# A nanobody against a YCII-related protein from Mucor

Our target is a YCII-related domain-containing protein from Mucor: MTDKHHFMVVLHDYTDSGALDRRLSVRDKHLQGALKAESEGNLLVGGAILDNHESSKMKGSVLLLAAKSIEEIDDMIIQDPYYKAKVWEKWEVYPIKW

Our starting nanobody, numbered sequentially, is: QVQLVESGGGLVQAGGSLRLSCAASGFTLSDYAVRWYRQAPGKEREWVAAIYRDEGRTYYADSVKGRFTISRDNAKNTVYLQMNSLKPEDTAVYYCNVFVRRSNGSTDEYWGQGTQVTVSA

Structure prediction before any mutation:
């Protein structure tokens, strides 16, 4: 047990016609960072939000994160390739019990 | 209405000092982390410093560590960036940034209009 807390983060992609292409162009770098965060115990679960299960067009992300504060959540997001490449537009942060 | 206003920029000789201010209206700045960024002509905006709420934890980019100090004055709803030992490469427009959390969990990002810092050789 550490002094970390759990947060659920719902991230919404930009909705312009180029957003999905930007997401795909940096996805490998994003996944490398996600694997590192998982190995450090900072990312518990990550996944894409889809428009539906038939077309499976990605439109966002859901993350279950461990961090000491909500400021660290915001820092993790803005350092992510998806934020830097203008894939993620905005997000919601919920403190949760895991 | 939420607003951030930077001030305190100007022209200064290398080795000099300036203190920038980021004043907030429409919300209580001490409830949130405040981040300073800068952007030089032809370059991407880069992070400079941050101050977290409450405990006052501060963080600095390597290029400014030891020369810049971020602080806050809660009574004035203002965050400061004290810049000492200024170098020509510190020349940039300086911006403050805040993420404001609404009660439904959503995050709103605010930026000031920026203040110019010019450091002459």
């Amino acid at each position: 047990m550490t002094d970390k807390h759990h947060f659920m983060v719902v991230l919404h992609d930009y909705t312009d016609s180029g957003a999905l292409d930007r997401r795909l162009s940096v996805r490998d770098k994003h996944l490398q960072g996600a694997l590192k965060a998982e190995s450090e115990g900072n990312l518990l679960v990550g996944g894409a939000i889809l428009d539906n299960h038939e077309s499976s067009k990605m439109k966002g992300s859901v993350l279950l994160l461990a961090a000491k504060s909500i400021e660290e959540i915001d820092d993790m997001i803005i350092q992510d390739p998806y934020y830097k490449a203008k894939v993620w537009e905005k997000w919601e942060v919920y403190p949760i019990k895991w | 209405q939420v607003q951030l206003v930077e001030s305190g920029g100007g022209l200064v000789q290398a080795g000099g000092s300036l203190r920038l201010s980021c004043a907030a209206s429409g919300f209580t700045l001490s409830d949130y982390a405040v981040r300073w960024y800068r952007q030089a002509p032809g370059k991407e905006r880069e992070w400079v410093a941050a101050i977290y709420r409450d405990e006052g934890r501060t963080y600095y980019a390597d290029s400014v560590k030891g020369r810049f100090t971020i602080s806050r004055d809660n009574a004035k709803n203002t965050v400061y960036l004290q810049m000492n030992s200024l170098k020509p490469e510190d020349t940039a427009v300086y911006y403050c940034n805040v993420f404001v959390r609404r009660s439904n969990g959503s995050t709103d990002e605010y930026w000031g209009q920026g203040t110019q810092v010019t450091v002459s050789a």

Every structure and outcome here is a computational prediction, not an experimental measurement.

## Facing the target's helix

In trial 1 we make p.Arg53Lys and p.Arg101His, and our model estimates a large boost in binding. In CDR2, Arg53 had a salt bridge to target Glu71, which lysine only brushes. In CDR3, histidine keeps the packing on target Ile70, loses that on Val93, and trades a salt bridge to Asp74 for a hydrogen bond. These contacts don't explain the gain. Both mutations carry forward.

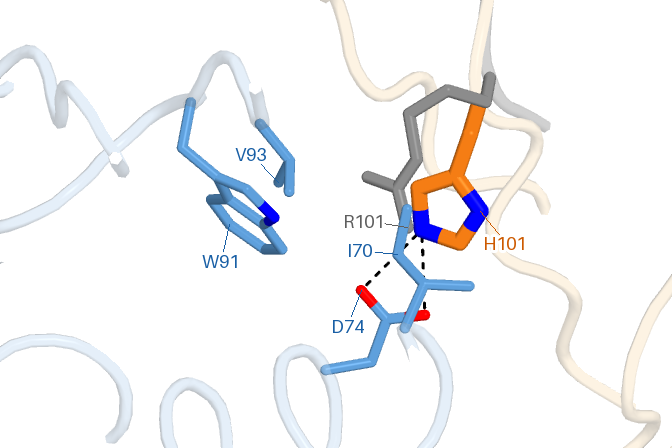
Here is p.Arg101His near Ile70, Asp74 and Val93, with the old side chain gray, the new orange and target residues blue. Here and below, any dashes link polar atoms that lie close in one sampled model; the text follows the consensus of the predictions, so the two can differ.

Trial 2 pairs p.His101Tyr with p.Ser106Asn, and predicted binding falls far below the best design so far. No reliable pose emerges. Tyrosine may be unable to reproduce histidine's hydrogen bond to target Asp74, but Ser106, which grazed target Trp91 and Glu92, changes too. We keep neither.

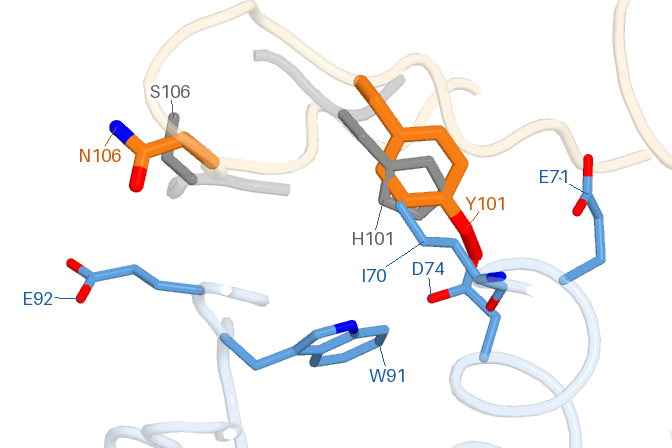
We see p.His101Tyr and p.Ser106Asn with target Ile70, Asp74, Trp91 and Glu92.

## CDR3 along the target's strand

Trial 3, p.Asn104Met with p.Ser106Tyr, is predicted to destabilize the complex greatly. Methionine, like the asparagine before it, only skims target Tyr94, while tyrosine adds packing on target Glu92. The contacts leave the loss unexplained, and we drop the pair.

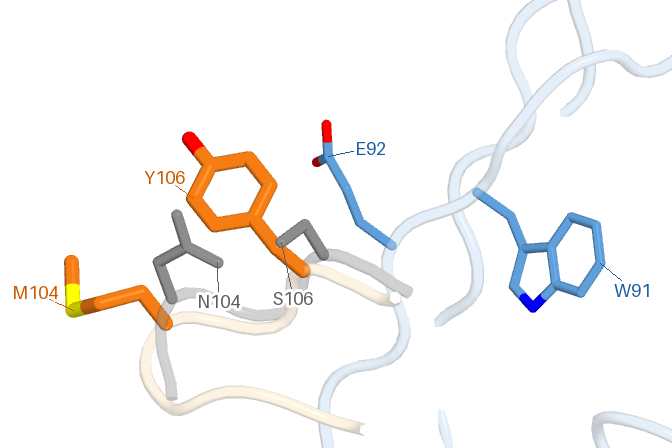
The mutations p.Ser106Tyr and p.Asn104Met appear with target Trp91 and Glu92.

Trial 4 brings p.Phe99Leu and p.Gly105Asn, and this variant is predicted to bind far more tightly than the best design so far. Leucine still packs on target Asp74 and Trp91, though it gives up Ile78. Asparagine keeps glycine's backbone hydrogen bond with target Val93, also bonds to that backbone through its side chain, and packs on Tyr94. Binder Tyr52 gains packing on target Asp75. A firmer hold on the strand is a plausible reason, but the mutations share the credit. Both carry forward.

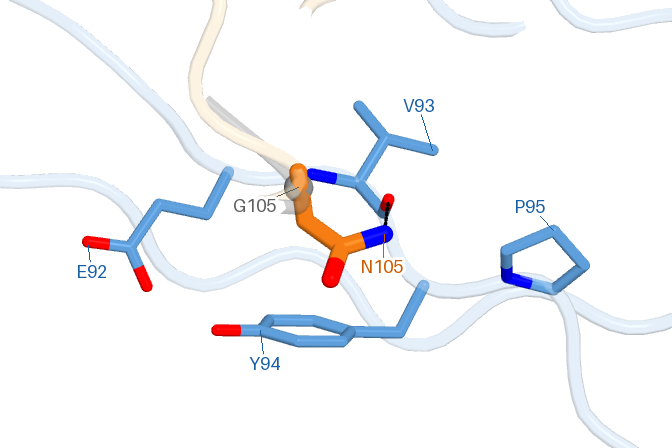
Here p.Gly105Asn lies beside target Val93 and Tyr94.

In trial 5, p.Ala33Gly and p.Ser106Leu together appear to disfavor binding strongly in our predictions. Position 33, in CDR1, only grazes target Glu71 either way. Leucine adds packing on target Lys90 and Glu92, and binder Lys53 gains a backbone hydrogen bond to Glu71. These additions don't account for the decline. Neither mutation stays.

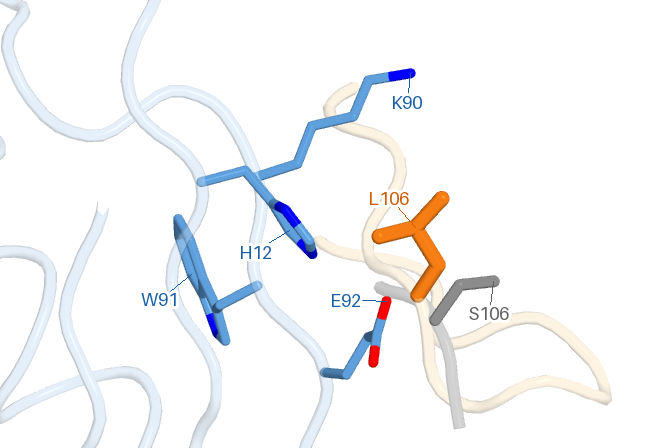
We see p.Ser106Leu with target Lys90, Trp91 and Glu92.

For trial 6, p.Lys53Arg with p.Leu99Arg, estimated affinity is far lower than that of the best design so far. The model cannot place the binder with confidence. Leu99 packed on target Asp74 and Trp91, and a long, charged side chain may suit that partly hydrophobic spot poorly, although the reversion at 53 could contribute. We discard both.

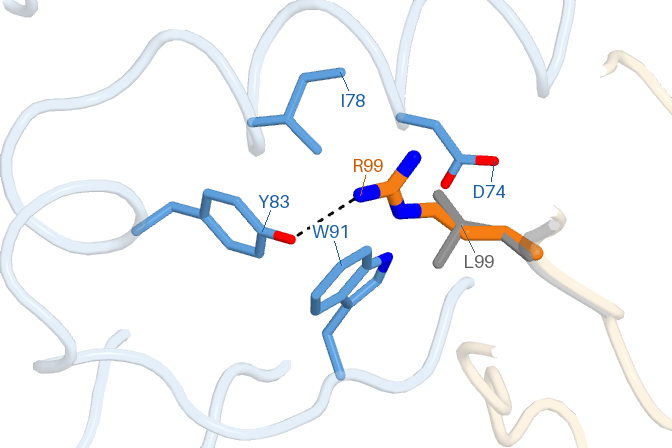
This view shows p.Leu99Arg among target Asp74, Ile78, Tyr83 and Trp91.

Trial 7 makes p.Ser106Phe and p.Glu109Leu, and our model estimates greatly diminished binding, with no dependable pose. Glu109, in CDR3, packed on target Tyr83 and hydrogen-bonded to it, a bond leucine's side chain cannot make. Phenylalanine also adds bulk where serine only brushed the strand. Either could matter, and neither is kept.

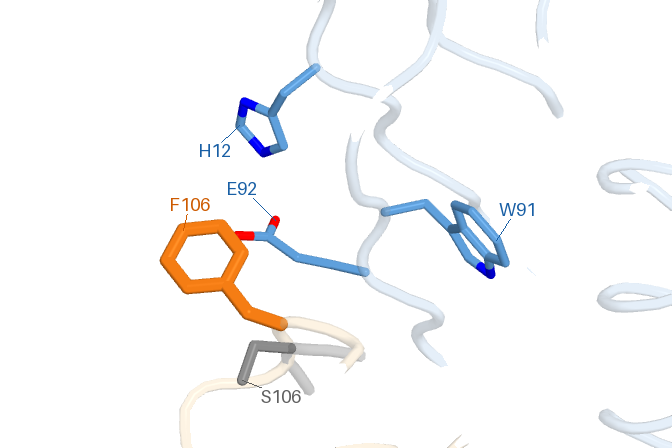
Here is p.Ser106Phe near target His12, Trp91 and Glu92.

With p.Arg57Ser and p.Thr107Val in trial 8, predicted binding hardly changes. Serine loses the faint contact that Arg57, in CDR2, had with target Glu72. Valine cannot make threonine's side-chain hydrogen bond to the backbone of target Trp91, but keeps the backbone pairing and the packing there. Binder His101 gains packing on target Asp74 and Val93, and binder Glu109 on Trp91. Threonine's branched shape may matter more than its hydroxyl. The best design so far stands.

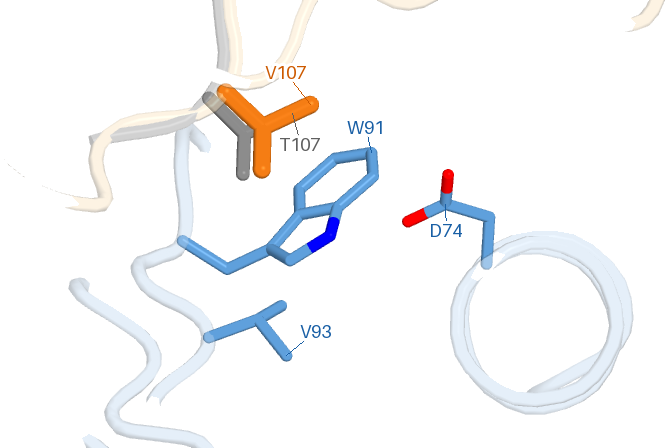
We see p.Thr107Val with target Asp74, Trp91 and Val93.

## CDR1 and CDR2 at the acidic helix

Trial 9, p.Arg35His with p.His101Met, is predicted to leave the complex much less stable, and the pose is uncertain. Arg35, in CDR1, formed a salt bridge with target Asp75, hydrogen-bonded to the Glu71 backbone and packed on Ile78. Histidine is shorter and mostly uncharged, while methionine is a poor substitute for the hydrogen bond from 101 to target Asp74. Both changes plausibly loosen the grip on this helix, and we drop them.

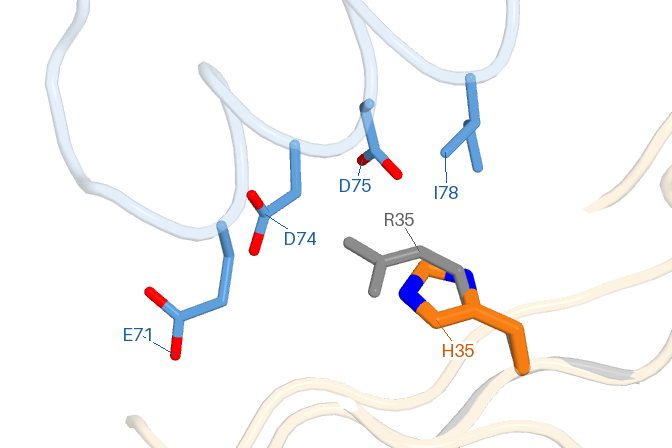
Laid onto the earlier pose, p.Arg35His appears with target Glu71, Asp75 and Ile78.

Trial 10 combines p.Arg35Asn and p.Tyr52Pro, a variant expected to bind far less tightly. Again we get no trustworthy pose. Asparagine lacks arginine's charge and reach. Tyr52, in CDR2, packed on target Glu71 and Asp75 and hydrogen-bonded to the latter, which proline cannot do. Target Asp75 probably loses both partners. Neither mutation stays.

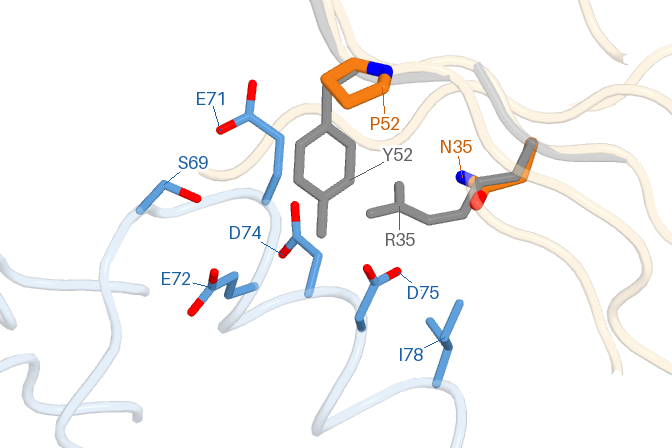
Here p.Tyr52Pro and p.Arg35Asn are laid onto the earlier pose, near target Glu71, Asp75 and Ile78.

## CDR3 and its neighboring loops

In trial 11, p.Arg57Lys and p.Glu109Gln together look roughly neutral for predicted binding. Lysine makes no lasting contact, where arginine grazed target Glu72. Glutamine leaves target Tyr83, instead hydrogen-bonding to the Glu89 backbone and packing on Trp91. So a negative charge at 109 seems dispensable, perhaps because the amide finds another partner. We stay with the best design so far.

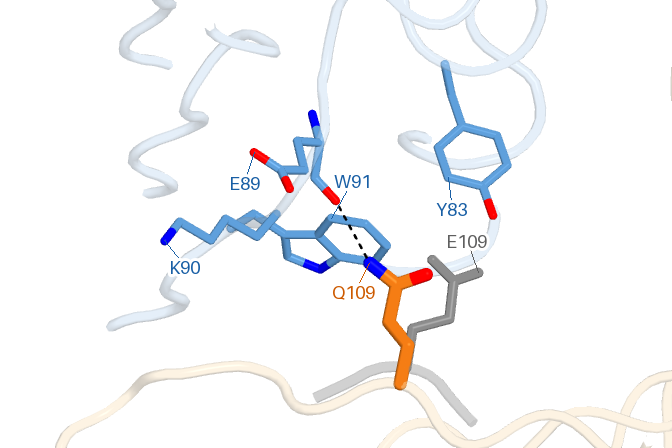
We see p.Glu109Gln among target Tyr83, Glu89 and Trp91.

For trial 12, p.Asn104Lys with p.Thr107Leu, estimated affinity is much lower. Lysine loses asparagine's slight touch on target Tyr94. Leucine packs on target Lys90 and Trp91, but threonine's hydrogen bonds to Trp91 disappear. Binder Asn105 also loses its bonds to target Val93, and binder Glu109 its packing on Tyr83, while binder Lys53 gains a backbone bond to Glu71. Disrupted strand pairing is the likely cost, and we discard both mutations.

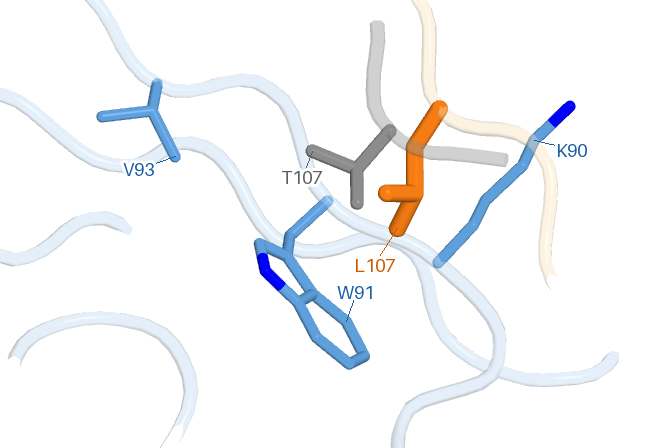
This view shows p.Thr107Leu with target Lys90, Trp91 and Val93.

Trial 13 makes p.His101Tyr and p.Asn104Ile, and our model estimates a large loss of binding, without a convincing pose. Asn104 hardly met target Tyr94, whereas His101 held Ile70 and Asp74. A second setback with tyrosine suggests it fits poorly there, though it is never tested alone. Neither change is kept.

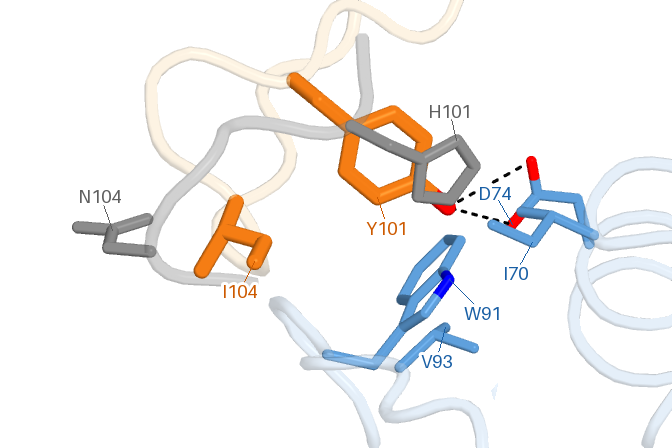
Here are p.His101Tyr and p.Asn104Ile with target Ile70, Asp74, Trp91 and Val93.

With p.Tyr52Trp and p.Glu109Val in trial 14, predicted binding drops sharply, and no pose is reliable. Tryptophan is bulkier and lacks tyrosine's hydroxyl, the likely partner of target Asp75. Valine cannot replace glutamate's hydrogen bond to target Tyr83. Either could be responsible, and we drop both.

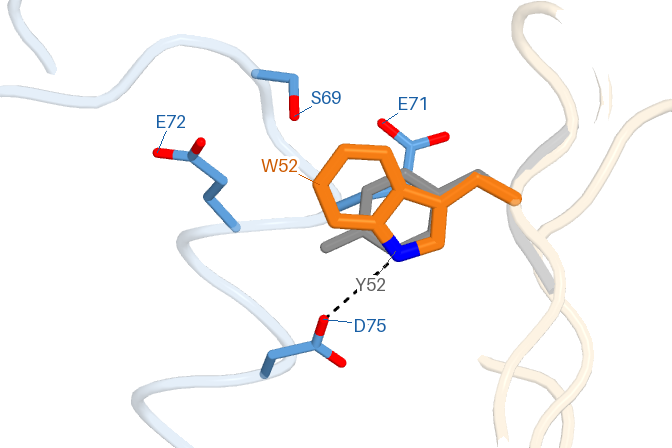
We see p.Tyr52Trp near target Glu71, Glu72 and Asp75.

Trial 15, p.Arg35His with p.Lys53Asn, is predicted to destabilize the complex severely, leaving its geometry uncertain. Lys53 only brushed target Glu71, so losing the salt bridge from 35 to target Asp75 is the stronger suspect. Still, both mutations remove positive charge facing an acidic helix. Neither stays.

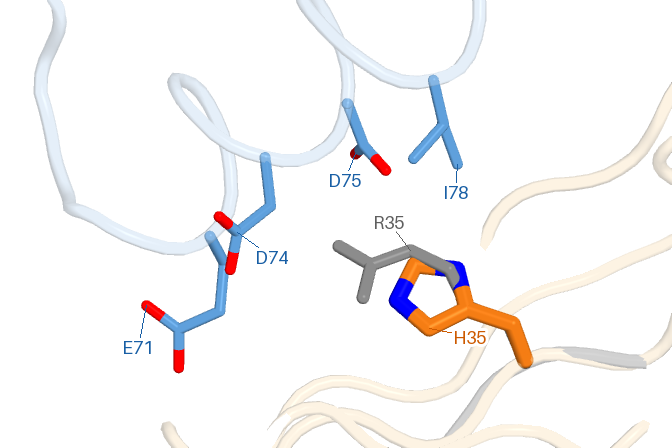
The earlier pose carries the overlaid p.Arg35His, beside target Glu71, Asp74, Asp75 and Ile78.

Trial 16 pairs p.Lys53Arg with p.Glu109Tyr, and the variant is expected to bind much more weakly. We cannot tell whether arginine regains its salt bridge to target Glu71, because there is no dependable pose. A rigid ring may also fit badly where glutamate met target Tyr83. We keep neither.

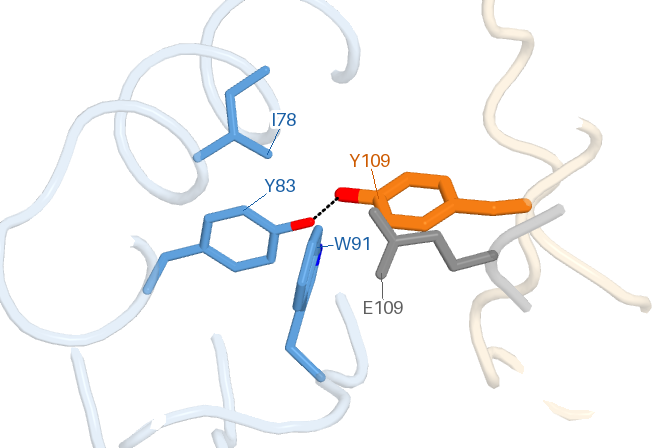
Here is p.Glu109Tyr with target Ile78, Tyr83 and Trp91.

In trial 17, p.Arg35Leu and p.Asn104Arg together weigh heavily against predicted binding, and the binder has no clear placement. Leucine offers nothing polar to target Asp75 or the Glu71 backbone, while arginine replaces a residue that only skimmed target Tyr94. As with histidine and asparagine at 35, the missing salt bridge is a plausible cause. Both mutations are dropped.

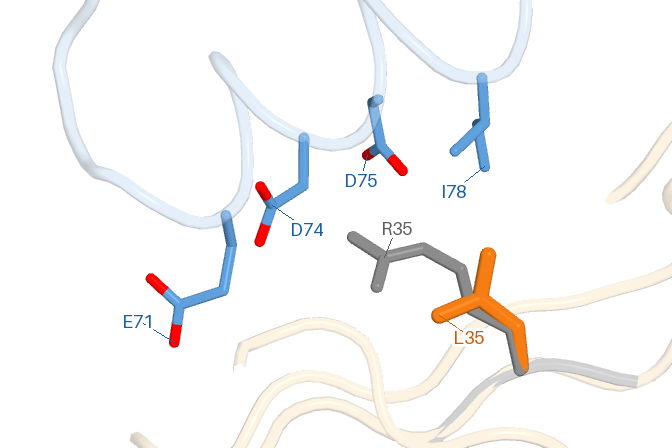
We see p.Arg35Leu, laid onto the earlier pose, near target Glu71, Asp75 and Ile78.

## Around the target's Trp91

For trial 18, p.Arg57Ser with p.Thr107Gly, estimated affinity is far below that of the best design so far. Serine again loses the touch on target Glu72, and glycine retains none of threonine's hold on Trp91. The pose shifts: binder His101 lets go of target Ile70 and Asp74, where binder Arg102 now packs. Binder Asn105 loses its backbone pairing with target Val93, and binder Arg35 gains packing on Asp75. Since Ser57 was tolerated alongside Val107, we can point to glycine, whose flexibility probably loosens the strand. We discard the pair.

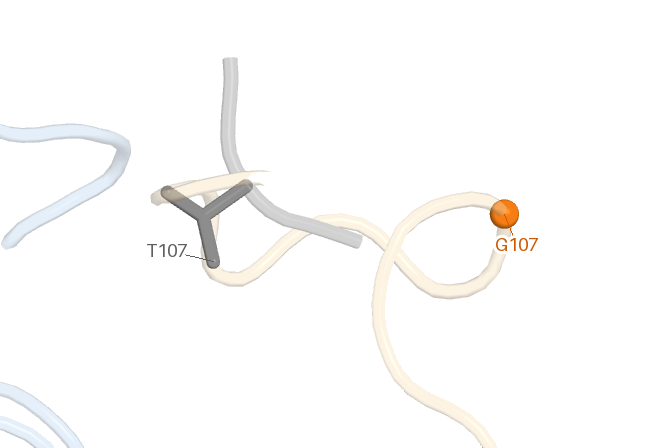
For p.Thr107Gly, the old binder is laid onto the new pose, with no target residue close enough to draw.

Trial 19 makes p.Leu99Ala and p.Glu109Phe, and our model estimates much weaker binding. Alanine keeps target Asp74 but loses Trp91. Phenylalanine packs on target Asp74, Ile77, Ile78, Tyr83 and Trp91, giving up the hydrogen bond to Tyr83. Binder Tyr37 and Trp111 gain packing on target Ile78, and binder His101 on Asp74. However, binder Tyr52 loses packing on Asp75, and binder Thr107 its side-chain bond to Trp91. The added packing apparently cannot repay these losses, and neither mutation stays.

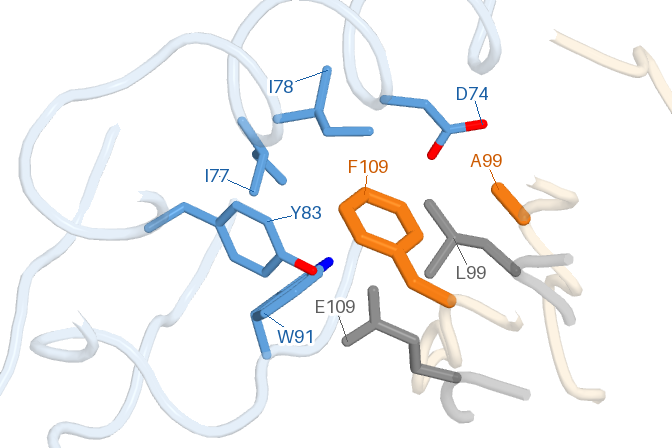
Here p.Glu109Phe and p.Leu99Ala appear among target Asp74, Ile77, Ile78, Tyr83 and Trp91.

## The whole interface

The best design overall comes from trial 4 and carries p.Arg53Lys, p.Phe99Leu, p.Arg101His and p.Gly105Asn. It is predicted to bind far better than the start, with a confidently modelled interface.

Its sequence is: QVQLVESGGGLVQAGGSLRLSCAASGFTLSDYAVRWYRQAPGKEREWVAAIYKDEGRTYYADSVKGRFTISRDNAKNTVYLQMNSLKPEDTAVYYCNVLVHRSNNSTDEYWGQGTQVTVSA

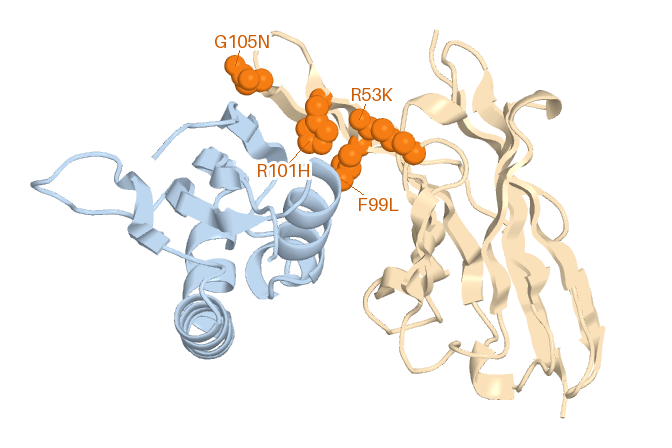
The final complex shows the target in pale blue, the binder in pale orange and the changed side chains as orange spheres.

So what does this target want? Because mutations came in pairs, our reading of single positions is mostly inference. At the acidic helix, the predictions favor a long, positive Arg35 and a hydrogen-bonding Tyr52, both meeting target Asp75. They favor His101 against target Ile70 and Asp74, and a medium-sized hydrophobic Leu99 between target Asp74 and Trp91.

Along the strand, they favor backbone pairing: Asn105 with target Val93, reinforced by its amide, and a small, branched threonine or valine at 107 with target Trp91. Binder position 109 suits a flexible, polar glutamate or glutamine, while 57 seems tolerant.

The predictions argue against replacing Arg35, Tyr52 or His101, and against hydrophobic or aromatic residues at 109. Binder Lys53, Asn104 and Ser106 make little contact, yet every variant replacing them fared much worse, so they are best kept too. Above all, avoid trading the strand's backbone hydrogen bonds for extra packing.